Fitting an antibody to a charged, helical patch of transketolase

A surface crowded with charged side chains is awkward to bind. Those groups are comfortable in water, and a binder that covers them has to replace the hydrogen bonds it takes away while also fitting the nonpolar patches between them. This site on transketolase posed that problem, with acids and bases scattered among leucines and isoleucines on helices and neighboring loops. The binder was an antibody Fv.

Target sequence: MECIVRHSVDDKVTVIAAGVTLHEALLAADELARKDIAIRVIDLFTVKPLDVITIITSAKATGGRVVTVEDHHPEGGIGEAVCAAVAMEPDIVVEQLAVVGVPRSGRSSELLNMFGIGASQIIQAVENLLEMD

Starting binder: VH: EVKLVESGGDLVKPGGSLKLSCAASGFTSKIGPMSWVRQTPDKRLEWVATITIRGSKTYYPDSVKGRFTISRDNAKNTLYLQMSSLKSEDTAMYYCAREQYEDDEVRFYWGQGTTVTVSS VL: DIELTQSPSSLTVTAGEKVTMSCKSSQSLLKEYSGVIYLTWYQQKPGQPPKLLIYWASNRASGVPDRFTGSGSGRDFTLTISSVQAEDLAVYYCQNTYGIRWTFGAGTKLELK

Modelled complex:
Amino acid sequence: MECIVRHSVDDKVTVIAAGVTLHEALLAADELARKDIAIRVIDLFTVKPLDVITIITSAKATGGRVVTVEDHHPEGGIGEAVCAAVAMEPDIVVEQLAVVGVPRSGRSSELLNMFGIGASQIIQAVENLLEMD
Amino acid sequence: EVKLVESGGDLVKPGGSLKLSCAASGFTSKIGPMSWVRQTPDKRLEWVATITIRGSKTYYPDSVKGRFTISRDNAKNTLYLQMSSLKSEDTAMYYCAREQYEDDEVRFYWGQGTTVTVSS
Amino acid sequence: DIELTQSPSSLTVTAGEKVTMSCKSSQSLLKEYSGVIYLTWYQQKPGQPPKLLIYWASNRASGVPDRFTGSGSGRDFTLTISSVQAEDLAVYYCQNTYGIRWTFGAGTKLELK
């Protein structure tokens, strides 16, 4: 069972995070709230197997806008699992943030930012999805 | 290099109108919120307006609401403040300001300001 | 709106002294999900715009010397200068950045004897 760790009635985007990226997603959520943008945060790492119903329900509640963020390469990761889960649903867009290239060492916010999976990249992904409307 | 440059400050009479501009350059994100903050002669800082990412929502304190209008032209990277029904208490240095979270740091940018004087 | 009360309004000190100034908020500036405390400190010298010193209550902005330390939690905040230098003579402001509606303290003026 996936855990919705942050939500409101006016959420515009669903952000799905796990492990070290959860803190970055919560930081992004607080920063976006200061800009009057509400987002929903799901902690995927606390529940296995994947809860497809929770993911689809949240995606629909937030206008079909989803961001996934993970500290692994894209193959076999959270982004691919979420994309598969929503594949039959109309009007759901998923933007995937994952590590590409060199294996990581350390997981400070500075390293996460360098790999494109930090709070600032999550904020940018949310803003980009909202711009599509 | 990030720059914010205000212009349009002037001496005006009470009841008058004035439009301030802020030219922005060097930002990596083009769609973040932008704000005006004023500093009165007694050196107090007061927030006076914010406009959101796409410019669809605007926010004001009660002291200027209904008299000031913030707007932006994203194609020109320019922020505006239209001031009307000016009062002597609107006399201040007006700064354009932008807060960003980037590169795992908070950055807060201020222009050099433009002076508005409202007197008879 | 969130009110910020700064004290003292001014300080006169000798170079090399430790200086402490206070900012008190009428409401908590803590965002519970991230644990971030949205209190900002600025330094302003005559004829200049405010300069960011401290963000999130305790993080020094880039280029700010180690002698500046922000601390506090909840509603009570402190800026400390461990050994005042001549270039530190300025007015210091705290700011609430909890949401869109920014509010500022009245400032603490630091002067050298």

All structures here were computed, and every effect on binding is a prediction drawn from them, with nothing measured. Heavy and light chain residues carry the prefixes H: and L:, target residues carry none, and numbering is sequential along each chain. Each variant was built on the best design so far, called the reference.

The first variant combined L:V36M and L:Y38I in CDR-L1. The valine only grazed L27, while the tyrosine hydrogen-bonded to E31 and lay against E31 and R34. Its predicted hold on the target was weaker, and no reliable bound structure emerged. Isoleucine cannot replace the tyrosine's hydrogen bond, though the longer methionine may also have contributed.

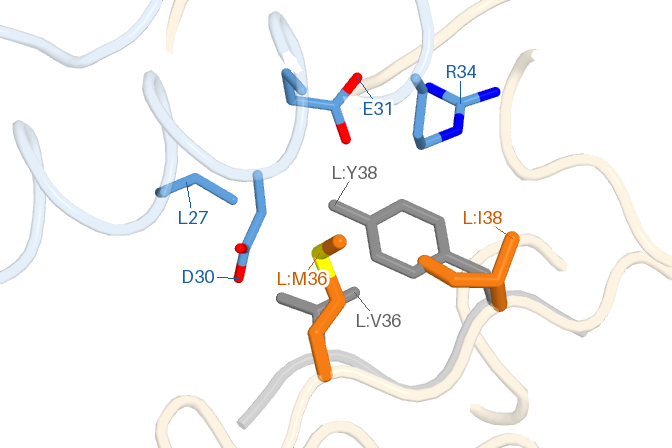
L:Y38I and L:V36M overlaid on the reference pose near L27, D30, E31 and R34, with old side chains gray, new ones orange and target residues blue. Throughout, dashed lines are the polar contacts of just the one model drawn; the text goes by what most predictions agree on, which may be fewer bonds.

Next came H:I31F, H:R54Y and H:Y101F, one in each heavy chain CDR. The isoleucine touched E127, the arginine hydrogen-bonded to the backbone of L130 and E131, and the tyrosine nestled among E31, A119, S120 and I123. The computed verdict was strongly beneficial, and this became the reference. H:F31 now met E131, H:Y54 covered I37 and L130 as H:I53 left I37, and H:F101 kept the tyrosine's neighbors. Better nonpolar packing is a plausible reason, but the credit cannot be divided.

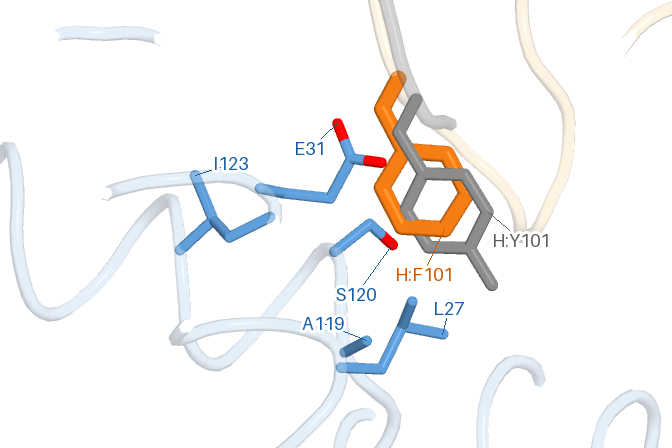
H:Y101F among L27, E31, A119, S120 and I123.

L:K31N and L:G99Y replaced a lysine resting on D30 and a CDR-L3 glycine that brushed R34. In the computational screen, the pair was predicted to weaken binding greatly. The model could not place the binder with confidence. A tyrosine may not fit where glycine sat, and asparagine gives up a positive charge near an acid, but neither effect was isolated.

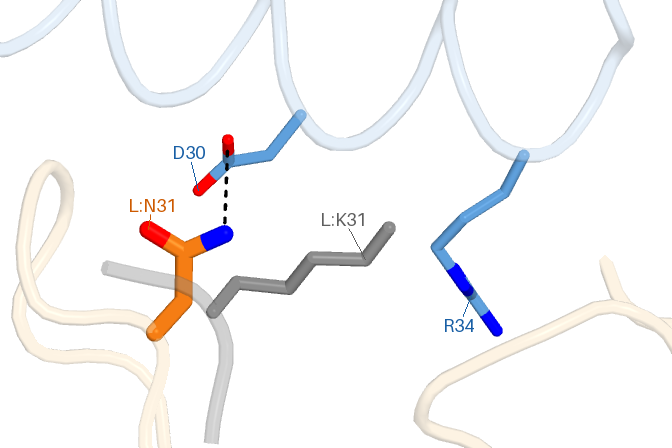
L:K31N near D30 and R34.

Another variant joined H:T52V, H:Y59L and L:Y38D. In CDR-H2, the threonine skimmed K35 and the tyrosine hydrogen-bonded to D36, while L:Y38 engaged E31 and R34. The prediction was a worse binder. H:V52 packed against K35 and D36, L:D38 formed a salt bridge with R34, and H:K30 reached E131, but H:L59 found no steady partner. The gains apparently did not repay the loss of both tyrosines' hydrogen bonds.

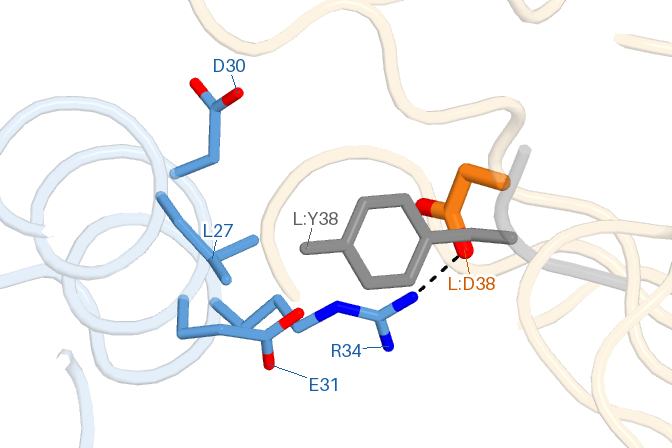
L:Y38D beside L27, D30, E31 and R34.

L:S34N was paired with L:I100Y. The serine sat against L27 and D30, hydrogen-bonding to D30 through both side chain and backbone, whereas the isoleucine had only glancing contact with R34 and D36. Judged against the reference, the pair conferred greatly diminished binding in the model, and the docking was uncertain. Both replacements were larger, so crowding at either position could be responsible.

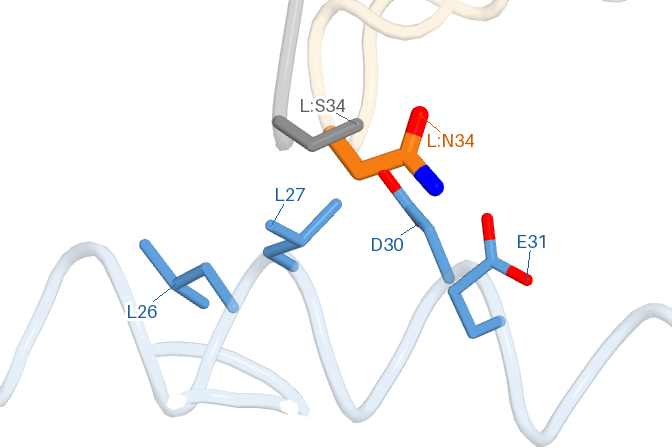
L:S34N overlaid on the reference pose near L26, L27, D30 and E31.

H:F101L, H:D103E and L:G99Y changed both CDR3 loops. The phenylalanine packed among E31, A119, S120 and I123, the aspartate's backbone bonded to S120, and the glycine lay at the edge of R34. This variant was expected to bind far more weakly than the reference, and it had no dependable pose. Leucine may fill the ring's space poorly, although L:G99Y had already appeared in another large setback.

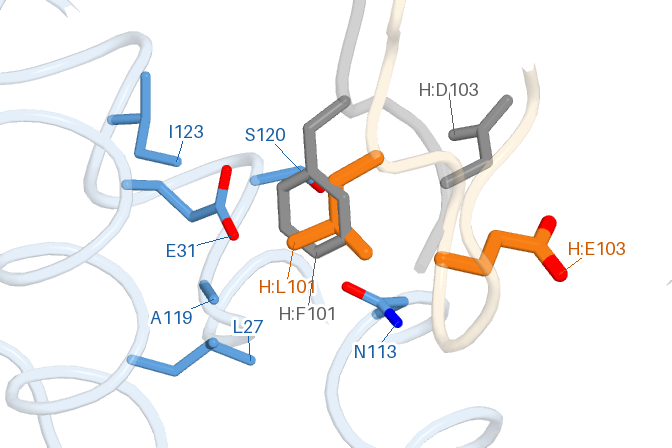
H:F101L and H:D103E near E31, N113, A119, S120 and I123.

H:F31Y added a hydroxyl to the ring touching E131, while H:Y54R restored arginine in place of the tyrosine on I37 and L130. The modeled grip on the target was weaker. H:Y31 still touched E131, and the arginine recovered its hydrogen bonds to the backbone of L130 and E131. Covering the nonpolar patch may be worth more than those exposed bonds, though the added hydroxyl could also carry a cost.

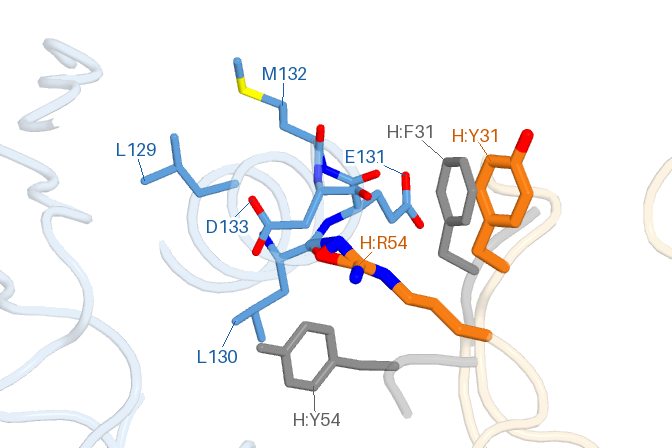
H:Y54R and H:F31Y near L130, E131 and M132, with the earlier binder overlaid on the variant's pose.

H:S29G, L:Y38W and L:I100V came together. The serine was loosely associated with Q124 and E127, and the isoleucine with R34 and D36, while the tyrosine held E31 and R34. The computed verdict was severely detrimental, with no trustworthy arrangement of the complex. Tryptophan is bulkier than tyrosine and places its donor differently. Every replacement of L:Y38 had now accompanied a setback, though always alongside other mutations.

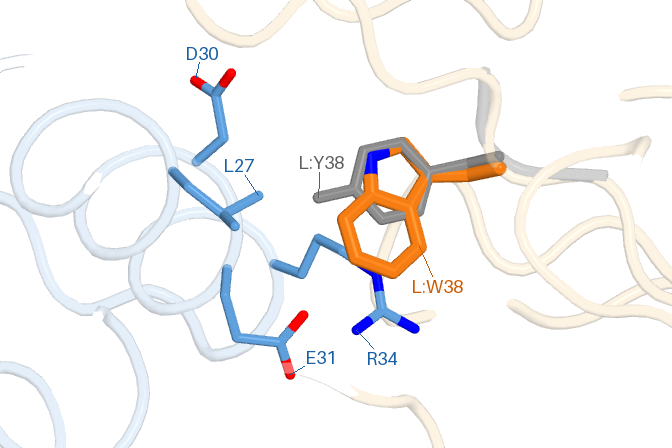
L:Y38W beside L27, D30, E31 and R34.

H:F101S, on its own, swapped the ring lying among E31, A119, S120 and I123 for a small polar side chain. The screen predicted that it would weaken binding sharply, and the binder no longer settled into a clear position. Serine probably left that space largely empty, which suggests that the ring served as an anchor.

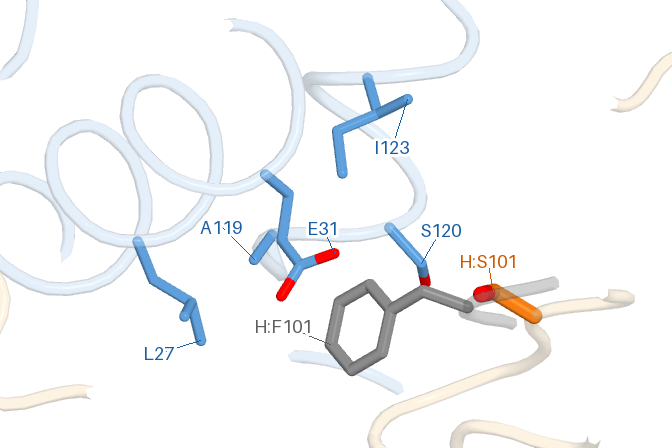
H:F101S overlaid on the reference pose near L27, E31, A119, S120 and I123.

H:F31E, also alone, replaced the CDR-H1 phenylalanine that leaned on E131. The calculation gave a much worse binder, without a convincing binding mode. Glutamate removed a broad packing surface and likely put a negative charge close to E127 and E131, where it would be repelled.

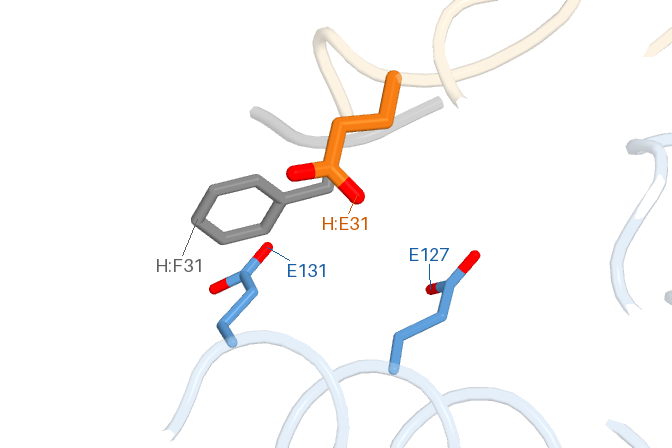
H:F31E near E127 and E131.

H:D103N and H:D104N turned two CDR-H3 acids into amides. H:D103 bonded to S120 through its backbone, and H:D104 touched N113 while sitting near the like charge of E24. Relative to the reference, the pair conferred improved predicted binding and was carried forward. H:N103 kept its backbone bond. H:N104 stayed on N113 and gained hydrogen bonds to E24, S109, S120 and the backbone of A119 and S120, while H:F31 picked up I37. Asparagine has nearly aspartate's shape but is neutral and can donate hydrogen bonds, so it probably turned repulsion into attraction. The new contacts point to H:N104, although neither mutation was tried alone.

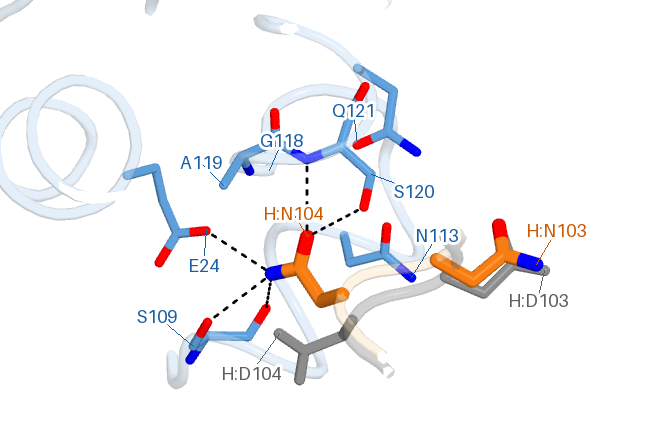
H:D104N and H:D103N near E24, S109, N113, A119 and S120.

H:P33W and L:K31N altered a CDR-H1 proline packed against K35 and the lysine on D30. This binder was modeled as binding far more weakly than the reference, and its placement was unresolved. Replacing a compact, rigid proline with tryptophan could disrupt the loop or crowd K35, but L:K31N had also been part of an earlier large loss.

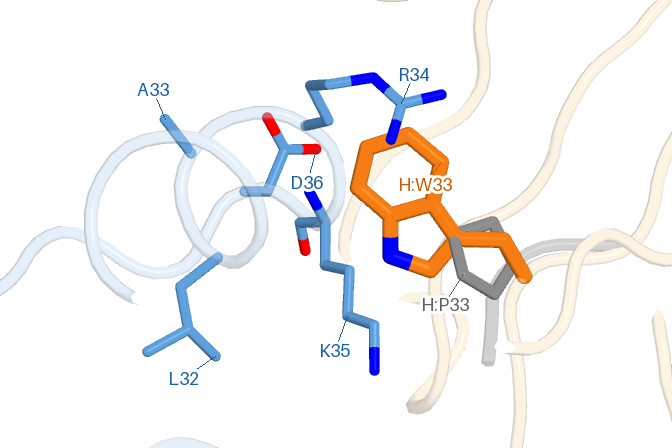
H:P33W overlaid on the reference pose near R34, K35 and D36.

Another variant carried H:Y54F, H:N103G and L:G99D. The tyrosine by now touched K12, I37 and L130, the asparagine's backbone bonded to S120, and the glycine scarcely reached R34. Its computed hold on the target was weaker. H:G103 preserved the backbone bond, and L:D99 gained no salt bridge with R34. H:F54 shifted to L130 and E131, and H:I53 met E127, while H:F31 left I37 and H:T52 stopped packing on D36. Reduced coverage of the D36 and I37 loop may explain the decline.

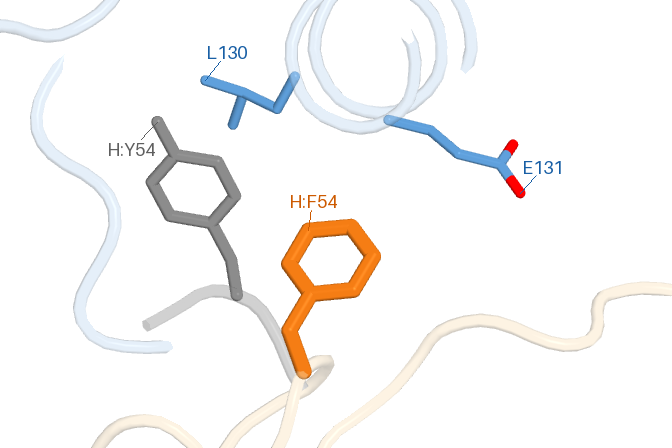
H:Y54F near L130 and E131, with the earlier binder overlaid on the variant's pose.

L:K31G alone removed the lysine side chain resting on D30. The predicted effect was beneficial, and the variant became the reference. Glycine itself hardly touched D30, but the backbones of L:E32 and L:Y33 both gained hydrogen bonds to it, and L:Y33 reached R6. Glycine's small size and flexibility probably let the loop settle closer. The positive charge was therefore dispensable, and asparagine may simply have lacked glycine's freedom.

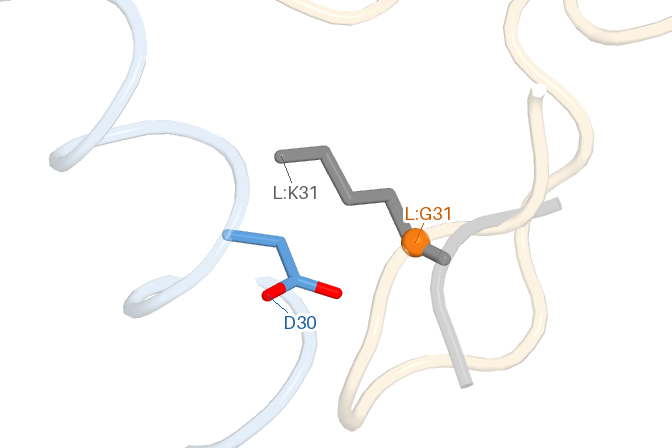
L:K31G beside D30.

L:S34T added a methyl group to the serine that packed on L27 and D30 and bonded to D30 through side chain and backbone. In the screen, it was predicted to weaken binding substantially. Threonine touched L26 and L27 and kept the side-chain bond, but its backbone bond to D30 vanished, as did that of L:E32. Farther away, H:F101 gained L27, while H:K30 lost a salt bridge to E131 and H:Y59 stopped packing on D36. The branched side chain seems to have pried the loop from its close fit.

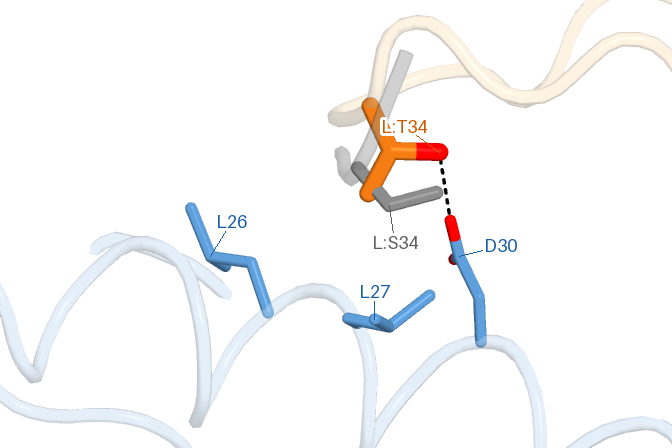
L:S34T near L26, L27 and D30.

H:G32D was combined with L:S34T, changing a CDR-H1 glycine with no steady target contact and the same serine on L27 and D30. The result was a far worse predicted binder. H:D32 formed a salt bridge with K35 but also approached the like charge of E127. The backbone bonds from L:E32 and position L:34 to D30 were again missing, and L:I100 lost contact with R34. Since L:S34T alone caused a large loss, the aspartate's own effect remained unclear.

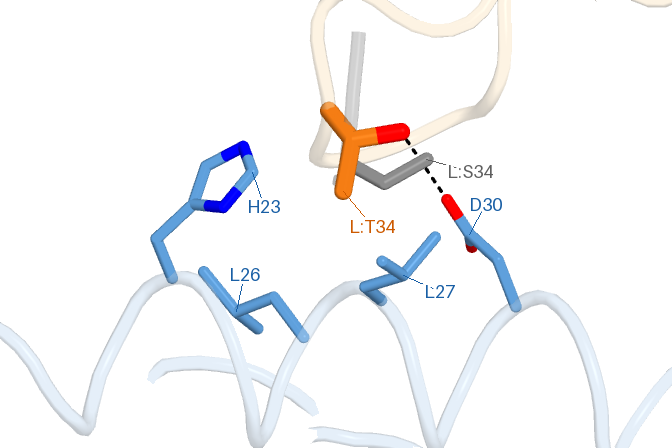
L:S34T beside H23, L26, L27 and D30.

The best design overall was the L:K31G variant, which also carried H:I31F, H:R54Y, H:Y101F, H:D103N and H:D104N. It was predicted to bind far better than the starting antibody, with a confidently modeled interface.

Final binder: VH: EVKLVESGGDLVKPGGSLKLSCAASGFTSKFGPMSWVRQTPDKRLEWVATITIYGSKTYYPDSVKGRFTISRDNAKNTLYLQMSSLKSEDTAMYYCAREQFENNEVRFYWGQGTTVTVSS VL: DIELTQSPSSLTVTAGEKVTMSCKSSQSLLGEYSGVIYLTWYQQKPGQPPKLLIYWASNRASGVPDRFTGSGSGRDFTLTISSVQAEDLAVYYCQNTYGIRWTFGAGTKLELK

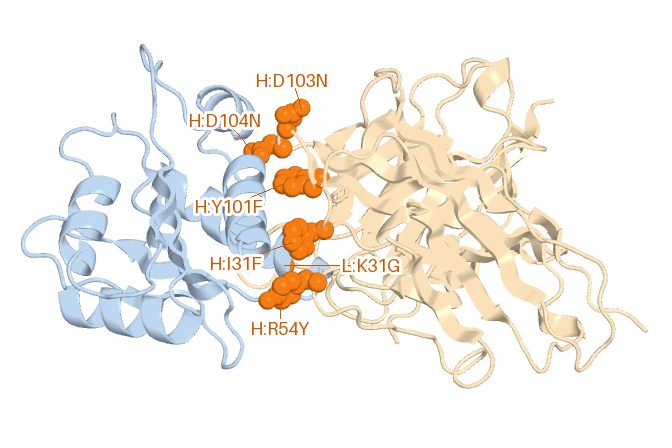
The whole final complex, with the target pale blue, the binder pale orange and side chains that differ from the start as orange spheres.

For this target, the predictions favor aromatic rings on the nonpolar patches: H:F101 against A119 and I123, H:F31 between I37 and E127, and H:Y54 across K12, I37 and L130. Near the acids, they favor neutral hydrogen-bond donors, with H:N104 at E24 and S120, and a close-fitting CDR-L1 in which L:G31 and L:S34 let the backbone reach D30. They also support keeping L:Y38 on E31, H:Y59 on D36 and H:P33 against K35, though that evidence came only from combined mutations. The salt bridges from H:E99 to R34 and H:K30 to E131 were present in the final model but never mutated.

The predictions argue against a small polar residue at H:101, an acid at H:31, and even one extra methyl at L:34. More tentatively, they disfavor an acid at H:104 and bulk at L:99. On this charged surface, a new salt bridge did not guarantee a better design, and the favored variants combined close packing with well-placed neutral donors.